The target is glutaredoxin from Veillonellaceae.

Target sequence: MKLYVSHLCPECPPVLELIKEKGLNIPVVNITGSMPELKEFLHLRDTRPEFDSRRAGGYVGVPGLVTDEDTILFDEDLKKYLEAK

Starting minibinder sequence: SSFDRLMDYVDRQVAGFSRRNQRAGRRVARRMAEATGSADEAFDDFRLLMRVVRESRLSDDDKEELFETFARNP

Here is the predicted structure of the unmutated complex.
């Protein structure tokens, strides 16, 4: 699993708290922390079909979770996946 | 020069921002050019950064925080 967040995103802290509460060791990428981190995220956002609606709607797409099944989850689907761990 | 084209592009992109954020944006672009040694690469990197700025609807304080972060970590 890998979690993409921004330190400027108000929706990201509750997800980080859930991960901490469940004791999960998930790599976290802060997309607004450095150019390499931003480029990693934008490559994912530009190429993965799971971002189609966010690209069309003009949304960045964080928090975003890459699952162990190599899918990408957002919003309530992301939270449900983490709660089941 | 490529640097002049970069700074002209940056000035157009940040023209609607506060004066502090116009200065912060210019500083980021200079740091990107210094870190890469390439004004053309800095142009591309600044364009990527502006995609996030546009889509995030940041306050002036948050815009400055973002620019300062990328000035430190280009």
């Amino acid at each position: 699993m890998k979690l993409y967040v921004s330190h400027l995103c108000p929706e990201c802290p509750p997800v980080l708290e859930l991960i901490k509460e469940k004791g999960l060791n998930i790599p976290v990428v802060n997309i607004t922390g450095s150019m390499p981190e931003l480029k990693e995220f934008l490559h994912l956002r530009d190429t993965r079909p799971e971002f189609d609606s966010r690209r069309a709607g003009g949304y960045v797409g964080v928090p975003g979770l890459v699952t162990d099944e190599d899918t990408i989850l957002f919003d309530e689907d992301l939270k449900k996946y983490l709660e089941a761990k | 020069s490529s640097f002049d084209r970069l700074m002209d592009y940056v000035d157009r992109q940040v023209a609607g921002f506060s004066r502090r954020n116009q200065r912060a944006g210019r500083r980021v672009a200079r740091r990107m050019a210094e870190a890469t040694g390439s004004a053309d690469e800095a142009f591309d990197d600044f364009r990527l950064l502006m995609r996030v700025v546009r889509e995030s609807r940041l306050s002036d304080d948050d815009k400055e925080e973002l620019f300062e972060t990328f000035a430190r970590n280009p």

All structures and outcomes here are computed predictions, not measurements, and real binding may differ.

## Serine at 32

What happens when M32S shortens a side chain in the binder's helix 2?

Prediction: A loss, so the starting design remains the incumbent. Methionine rests against target M35, while serine makes no lasting contact. Losing that nonpolar contact may matter, but so might weaker packing within the binder.

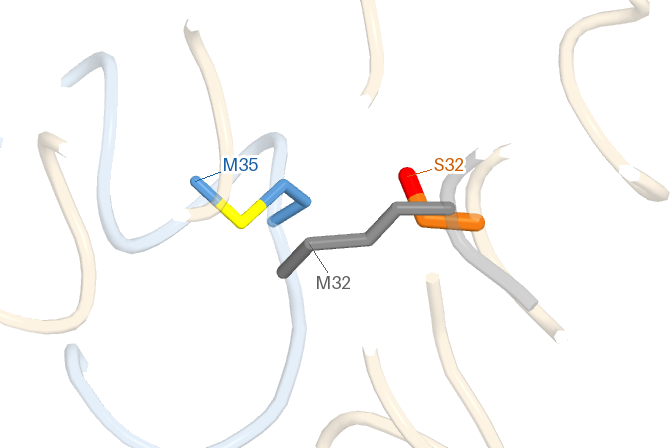
M32S beside target M35, with the old side chain in gray, the new one in orange and the target in blue. Each close-up shows one of several predicted models, with close polar atoms joined by dashes; the text goes by what most predictions agree on, which may be fewer bonds.

## Histidine at 73

How does N73H, in the binder's terminal loop, compare?

Prediction: About even, and the swap is not kept. Histidine preserves the contact with target S34 and the main-chain hydrogen bond to target M35. The hydrogen bond to target G33's backbone disappears, as does binder M32's contact with target M35, so neither seems essential.

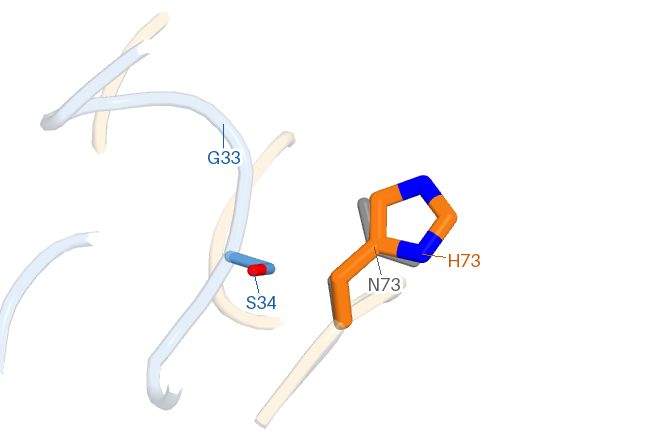
N73H with target G33 and S34.

## Isoleucine at 69

What does T69I do in the binder's helix 4?

Prediction: The variant binds worse and is set aside. Isoleucine still meets target G33 and also reaches target H7. Binder L66 gains target T32, while binder M32 leaves target M35. The added contacts do not explain a loss; perhaps a small hydroxyl-bearing residue better suits the polar backbone here.

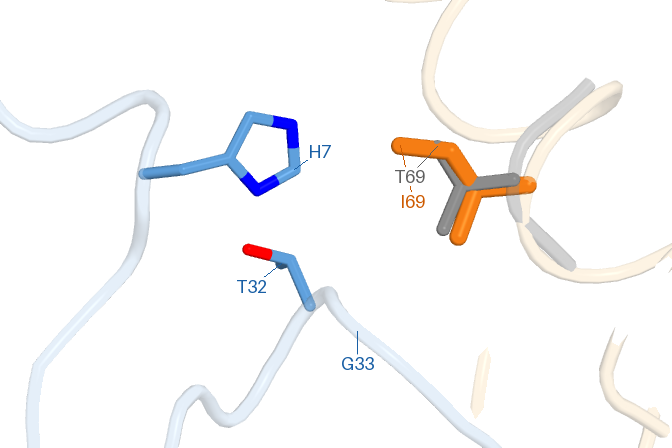
T69I near target H7, T32 and G33.

## Methionine at 56

Does S56M, in the binder's helix 3, change the picture?

Prediction: A gain, and this variant becomes the incumbent. Serine only grazes target V60, whereas methionine lies against both L8 and V60 of the target. Its long, flexible side chain probably covers nonpolar surface that serine leaves open. Again binder L66 gains target T32 and binder M32 leaves target M35, so those shifts alone are unlikely to explain the result.

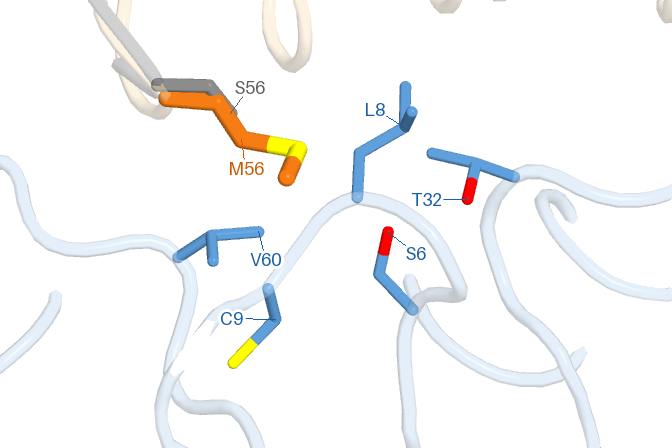
S56M among target S6, L8, C9, T32 and V60.

## Tyrosine at 49

With M56 in place, how does the binder take L49Y in helix 3?

Prediction: A large loss, so leucine stays. Tyrosine turns a glancing contact with target L38 into a full one, and binder M56 reaches target T32. However, binder D62 leaves target L8 and binder E65 loses its hydrogen bond to target H7. The bulky ring may disturb how the binder's helices sit.

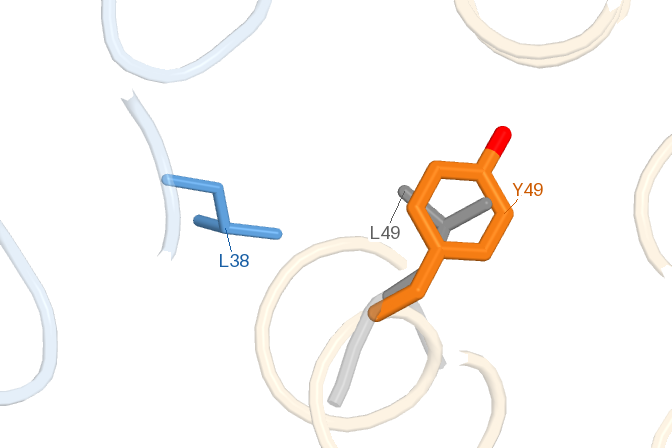
L49Y next to target L38.

## Charges at 45 and 55

What follows from D45R/E55D, both in the binder's helix 3?

Prediction: Little change, and neither swap is kept. Arginine still meets target M35 but replaces a salt bridge to target K39 with a like-charge pairing. Binder E41 bridges to that lysine instead, possibly compensating. Binder D55 retains the salt bridge to target R45 and adds a contact with target Y59 and a main-chain hydrogen bond to target V60, while binder N73 loses target G33 and S34.

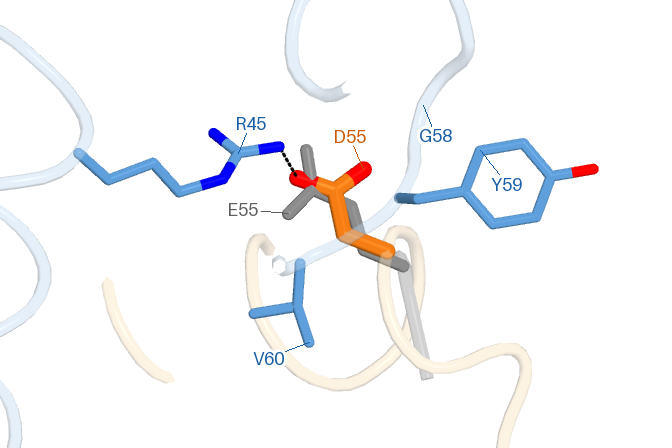
E55D with target R45, G58, Y59 and V60.

## The arginines at 51 and 57

How does the binder fare with R51Q/R57E, in helix 3 and the following loop?

Prediction: Much the same, so both arginines stay. Glutamine gives up a salt bridge to target D46 but also ends a like-charge encounter with target R45, effects that may cancel. Binder R57 only skims the target's G57 to Y59 stretch, and glutamate makes no lasting contact.

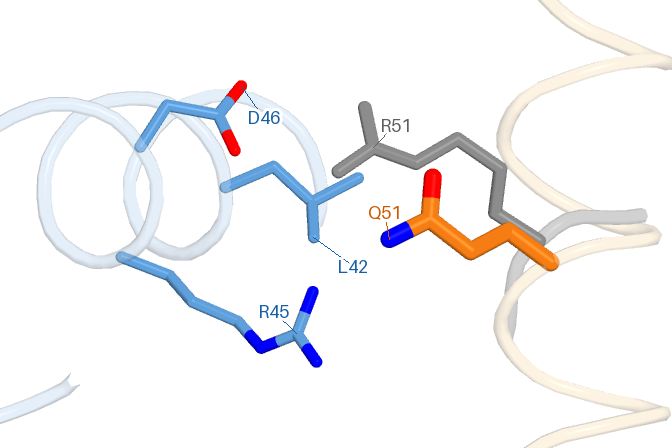
R51Q near target L42, R45 and D46.

## Alanine at 62, serine at 69

What if D62A/T69S trims the binder's helix 4?

Prediction: No clear difference, and the incumbent holds. Alanine keeps only a trace of aspartate's contact with target L8. Serine exchanges contact with target G33 for a hydrogen bond to the backbone of target T32, which binder L66 no longer meets. This fits the idea that a small polar residue suits position 69.

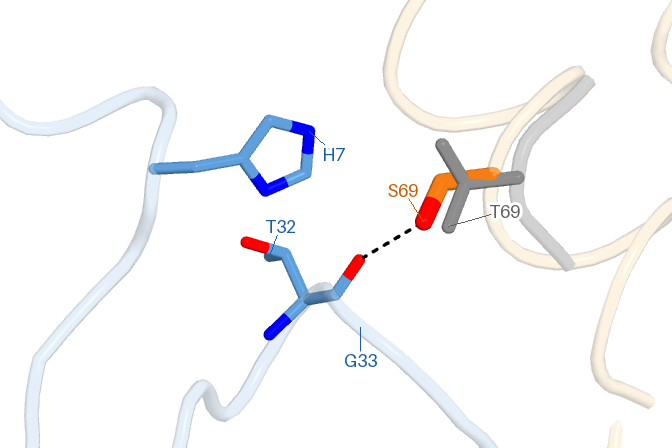
T69S beside target H7, T32 and G33.

## Valine at 62, methionine at 66

In the same helix, what is the effect of D62V/L66M?

Prediction: The pair binds worse and is dropped. Both new residues still meet target L8, and methionine retains target T32. Elsewhere, binder L58 leaves target L8, binder M32 replaces binder L48 against target M35, and binder E65 loses its hydrogen bond to target H7. The surrounding fit may suffer, but neither swap can be blamed alone.

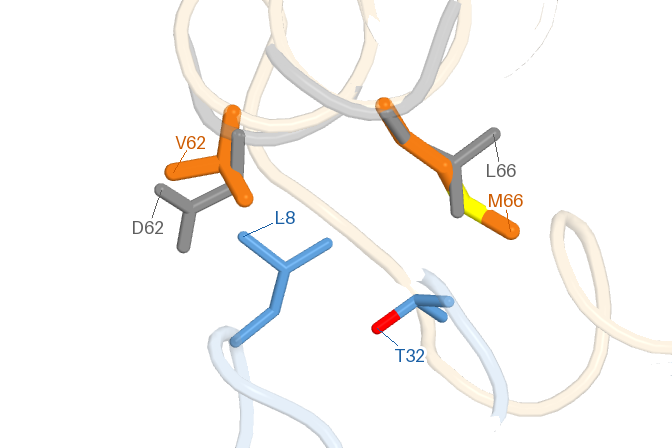
D62V/L66M with target L8 and T32.

## Aspartate at 48, leucine at 55

What happens when L48D/E55L moves a negative charge along the binder's helix 3?

Prediction: The variant binds better, and both swaps join S56M in the incumbent. The old leucine at 48 lies against target M35, K39 and L42; aspartate keeps the L42 contact and forms a salt bridge to K39. Binder L55 gives up the salt bridge to target R45 but stays against target G58 and V60, and binder L49 settles against target L38. An acid beside lysine and a nonpolar group beside valine both make chemical sense, though their contributions cannot be separated here.

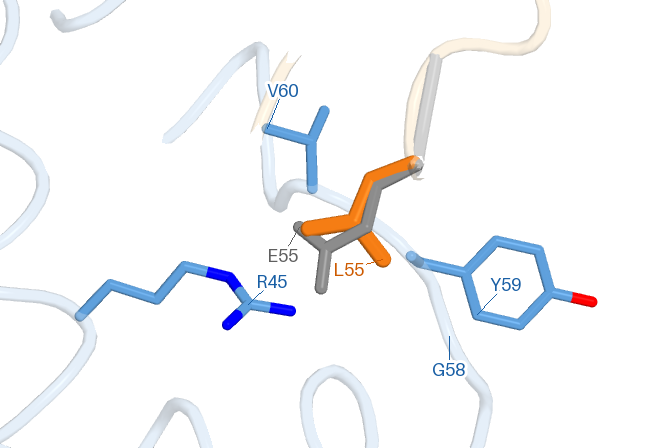
E55L beside target R45, G58, Y59 and V60.

## Phenylalanine at 55, isoleucine at 74

How does L55F/P74I, in helix 3 and at the binder's tip, compare?

Prediction: A loss, leaving the incumbent in place. Phenylalanine keeps target V60 but trades target G58 for R45, and isoleucine lacks proline's faint contact with target M35. Binder L49, E65 and N73 also lose interactions with target L38, H7 and S34, respectively. New contacts from binder M56 and R57 apparently do not compensate, and either swap could be responsible.

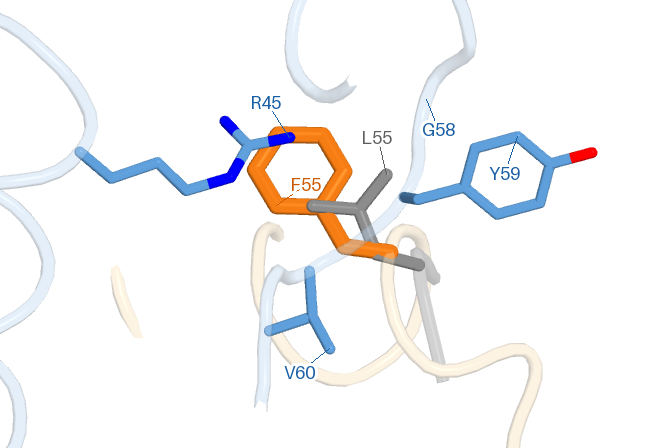
L55F with target R45, G58, Y59 and V60.

## Aromatics at 55 and 70

What about L55F/F70Y, spanning the binder's helices 3 and 4?

Prediction: This pair also binds worse and is not kept. Tyrosine retains the contacts with target T32, S34, M35 and L38 and adds a hydrogen bond to target I31's backbone. Binder F55 again meets target R45, and binder L49 again leaves target L38. The repetition casts suspicion on L55F, although it is never tested alone.

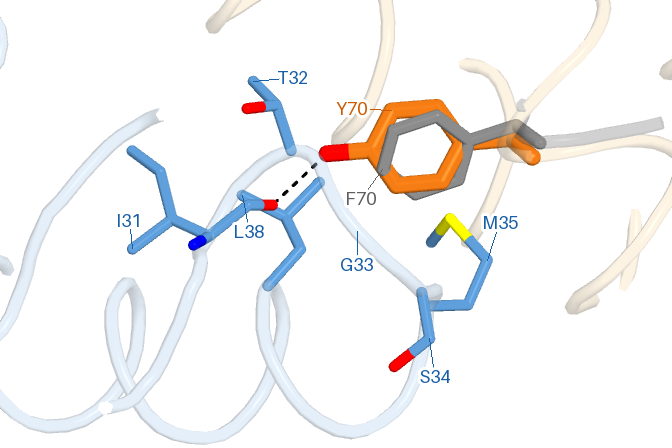
F70Y among target I31, T32, G33, S34, M35 and L38.

## Glycine at 49, methionine at 58

Does L49G/L58M, in the binder's helix 3 and the next loop, make a difference?

Prediction: Hardly any, so both leucines stay. Methionine takes over the contact with target L8, while glycine nearly loses target L38. Given the earlier tyrosine result, position 49 seems to tolerate losing bulk more readily than gaining a ring.

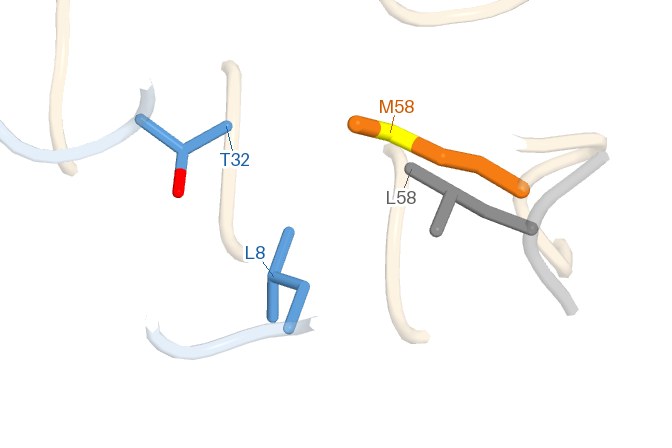
L58M near target L8 and T32.

## Tyrosine at 45

What does D45Y do in the binder's helix 3?

Prediction: A loss, and aspartate stays. Tyrosine lies against target M35 and K39 but cannot form the salt bridge, which passes to binder D44. Lost charge is an incomplete explanation, since arginine here was tolerated alongside E55D in an earlier incumbent. The ring may fit poorly, but the contacts do not settle it.

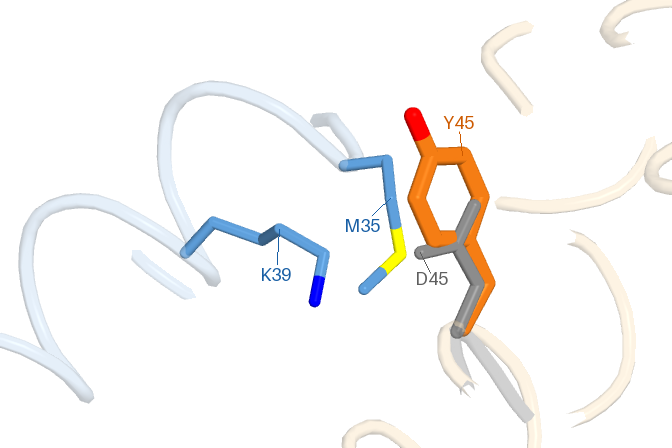
D45Y beside target M35 and K39.

## Serine at 65

How does the binder respond to E65S in helix 4?

Prediction: Binding is about level, and the swap is not adopted. Serine loses both the hydrogen bond to target H7 and the contact with target L8, and binder M56 slips off target V60. That hydrogen bond therefore seems dispensable, and its absence probably does not explain the earlier predicted losses.

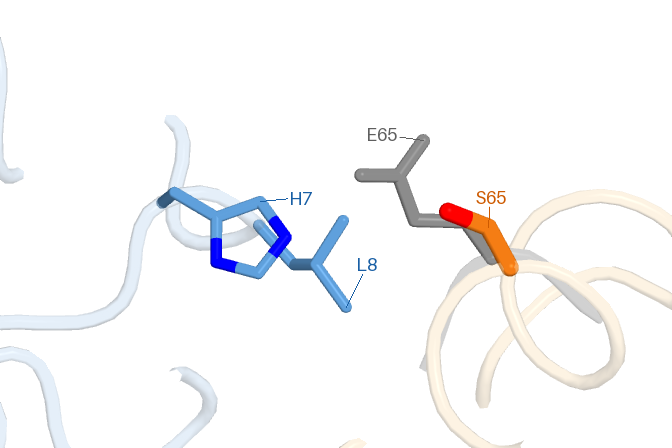
E65S with target H7 and L8.

## Arginine at 65

What if E65R reverses the charge at that binder position?

Prediction: Again no real change, and glutamate stays. Arginine makes no hydrogen bond to target H7 and only brushes target L8. Acidic, neutral and basic residues all fare alike, suggesting little charge preference here.

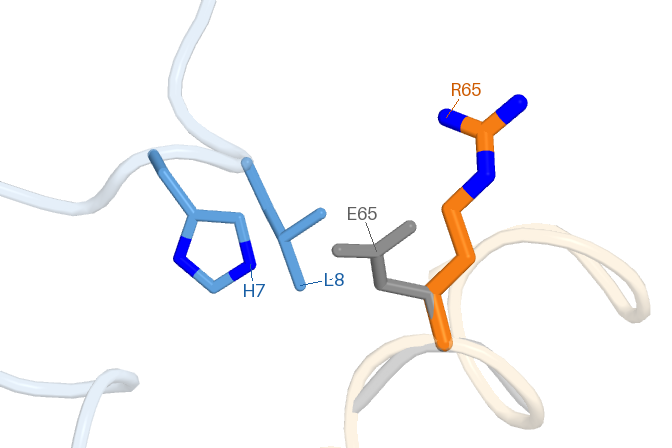
E65R near target H7 and L8.

## Glycine at 48, methionine at 49

What comes of D48G/L49M, at neighbouring positions in the binder's helix 3?

Prediction: Neither gain nor loss, so the incumbent stands. Glycine loses the salt bridge to target K39 and most of the contact with target L42, while methionine only grazes target M35 and L38. Binder E41 pairs with target K39, so another acid may be able to stand in for binder D48.

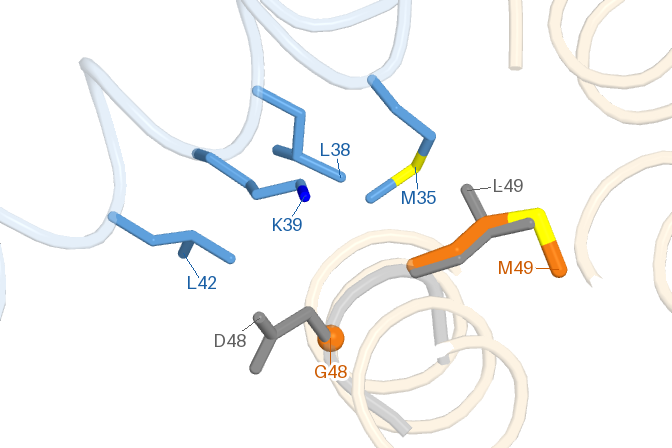
D48G/L49M among target M35, L38, K39 and L42.

## Isoleucine at 55

Does it matter if L55I moves the branch point of this binder side chain?

Prediction: The two bind about equally, and leucine is retained. Isoleucine keeps target V60 and meets target Y59 in place of G58. Either aliphatic shape appears to suit this target loop.

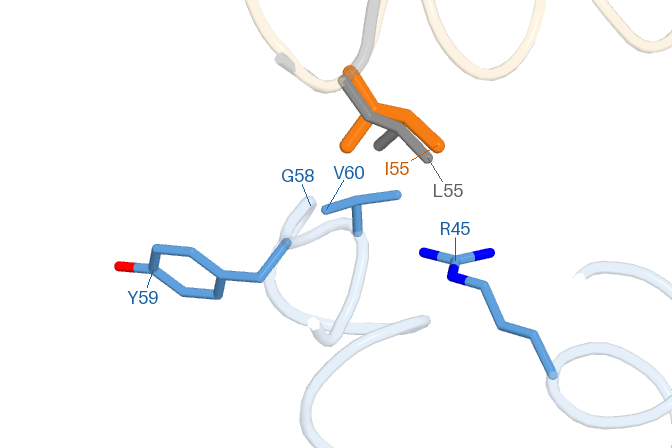
L55I beside target R45, G58, Y59 and V60.

## The resulting design

The best design overall carries L48D/E55L/S56M. It is predicted to bind far better than the start, and its interface is modelled with confidence.

Final sequence: SSFDRLMDYVDRQVAGFSRRNQRAGRRVARRMAEATGSADEAFDDFRDLMRVVRLMRLSDDDKEELFETFARNP

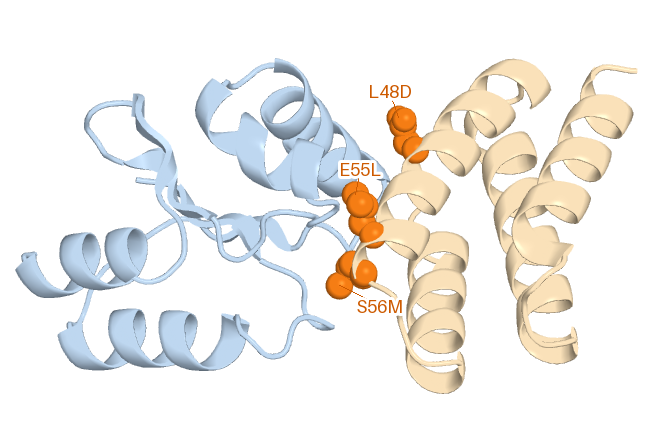
The whole final complex, with the target in pale blue, the binder in pale orange and the L48D/E55L/S56M side chains as orange spheres.

## What this target wants

The predictions favor nonpolar side chains against the target loops bearing L8 and V60. The clearest case is methionine at binder position 56, which reaches both and gives a predicted gain on its own. Leucine or isoleucine suits binder position 55, while binder L58 and L66 also cover target L8.

Along the target helix, the predictions favor an acid within reach of target K39. Binder D45 and D48 fill that role, although D48's predicted gain comes only together with L55, and a nearby acid may substitute. Binder L49 and V52 provide nonpolar contact with target L38. Binder F70 spans target T32, S34, M35 and L38, with the small polar binder residues T69 and N73 beside it. The roles of binder V52 and F70 rest on modelled contacts, since neither is changed alone.

The swaps to avoid are tyrosine at binder position 49 above all, then tyrosine at 45, isoleucine at 69 and serine at 32. Phenylalanine at 55 and the D62V/L66M combination are also disfavored, on evidence from paired swaps only. Binder position 65 tolerates very different side chains despite its hydrogen bond, a reminder that a visible contact need not improve predicted binding.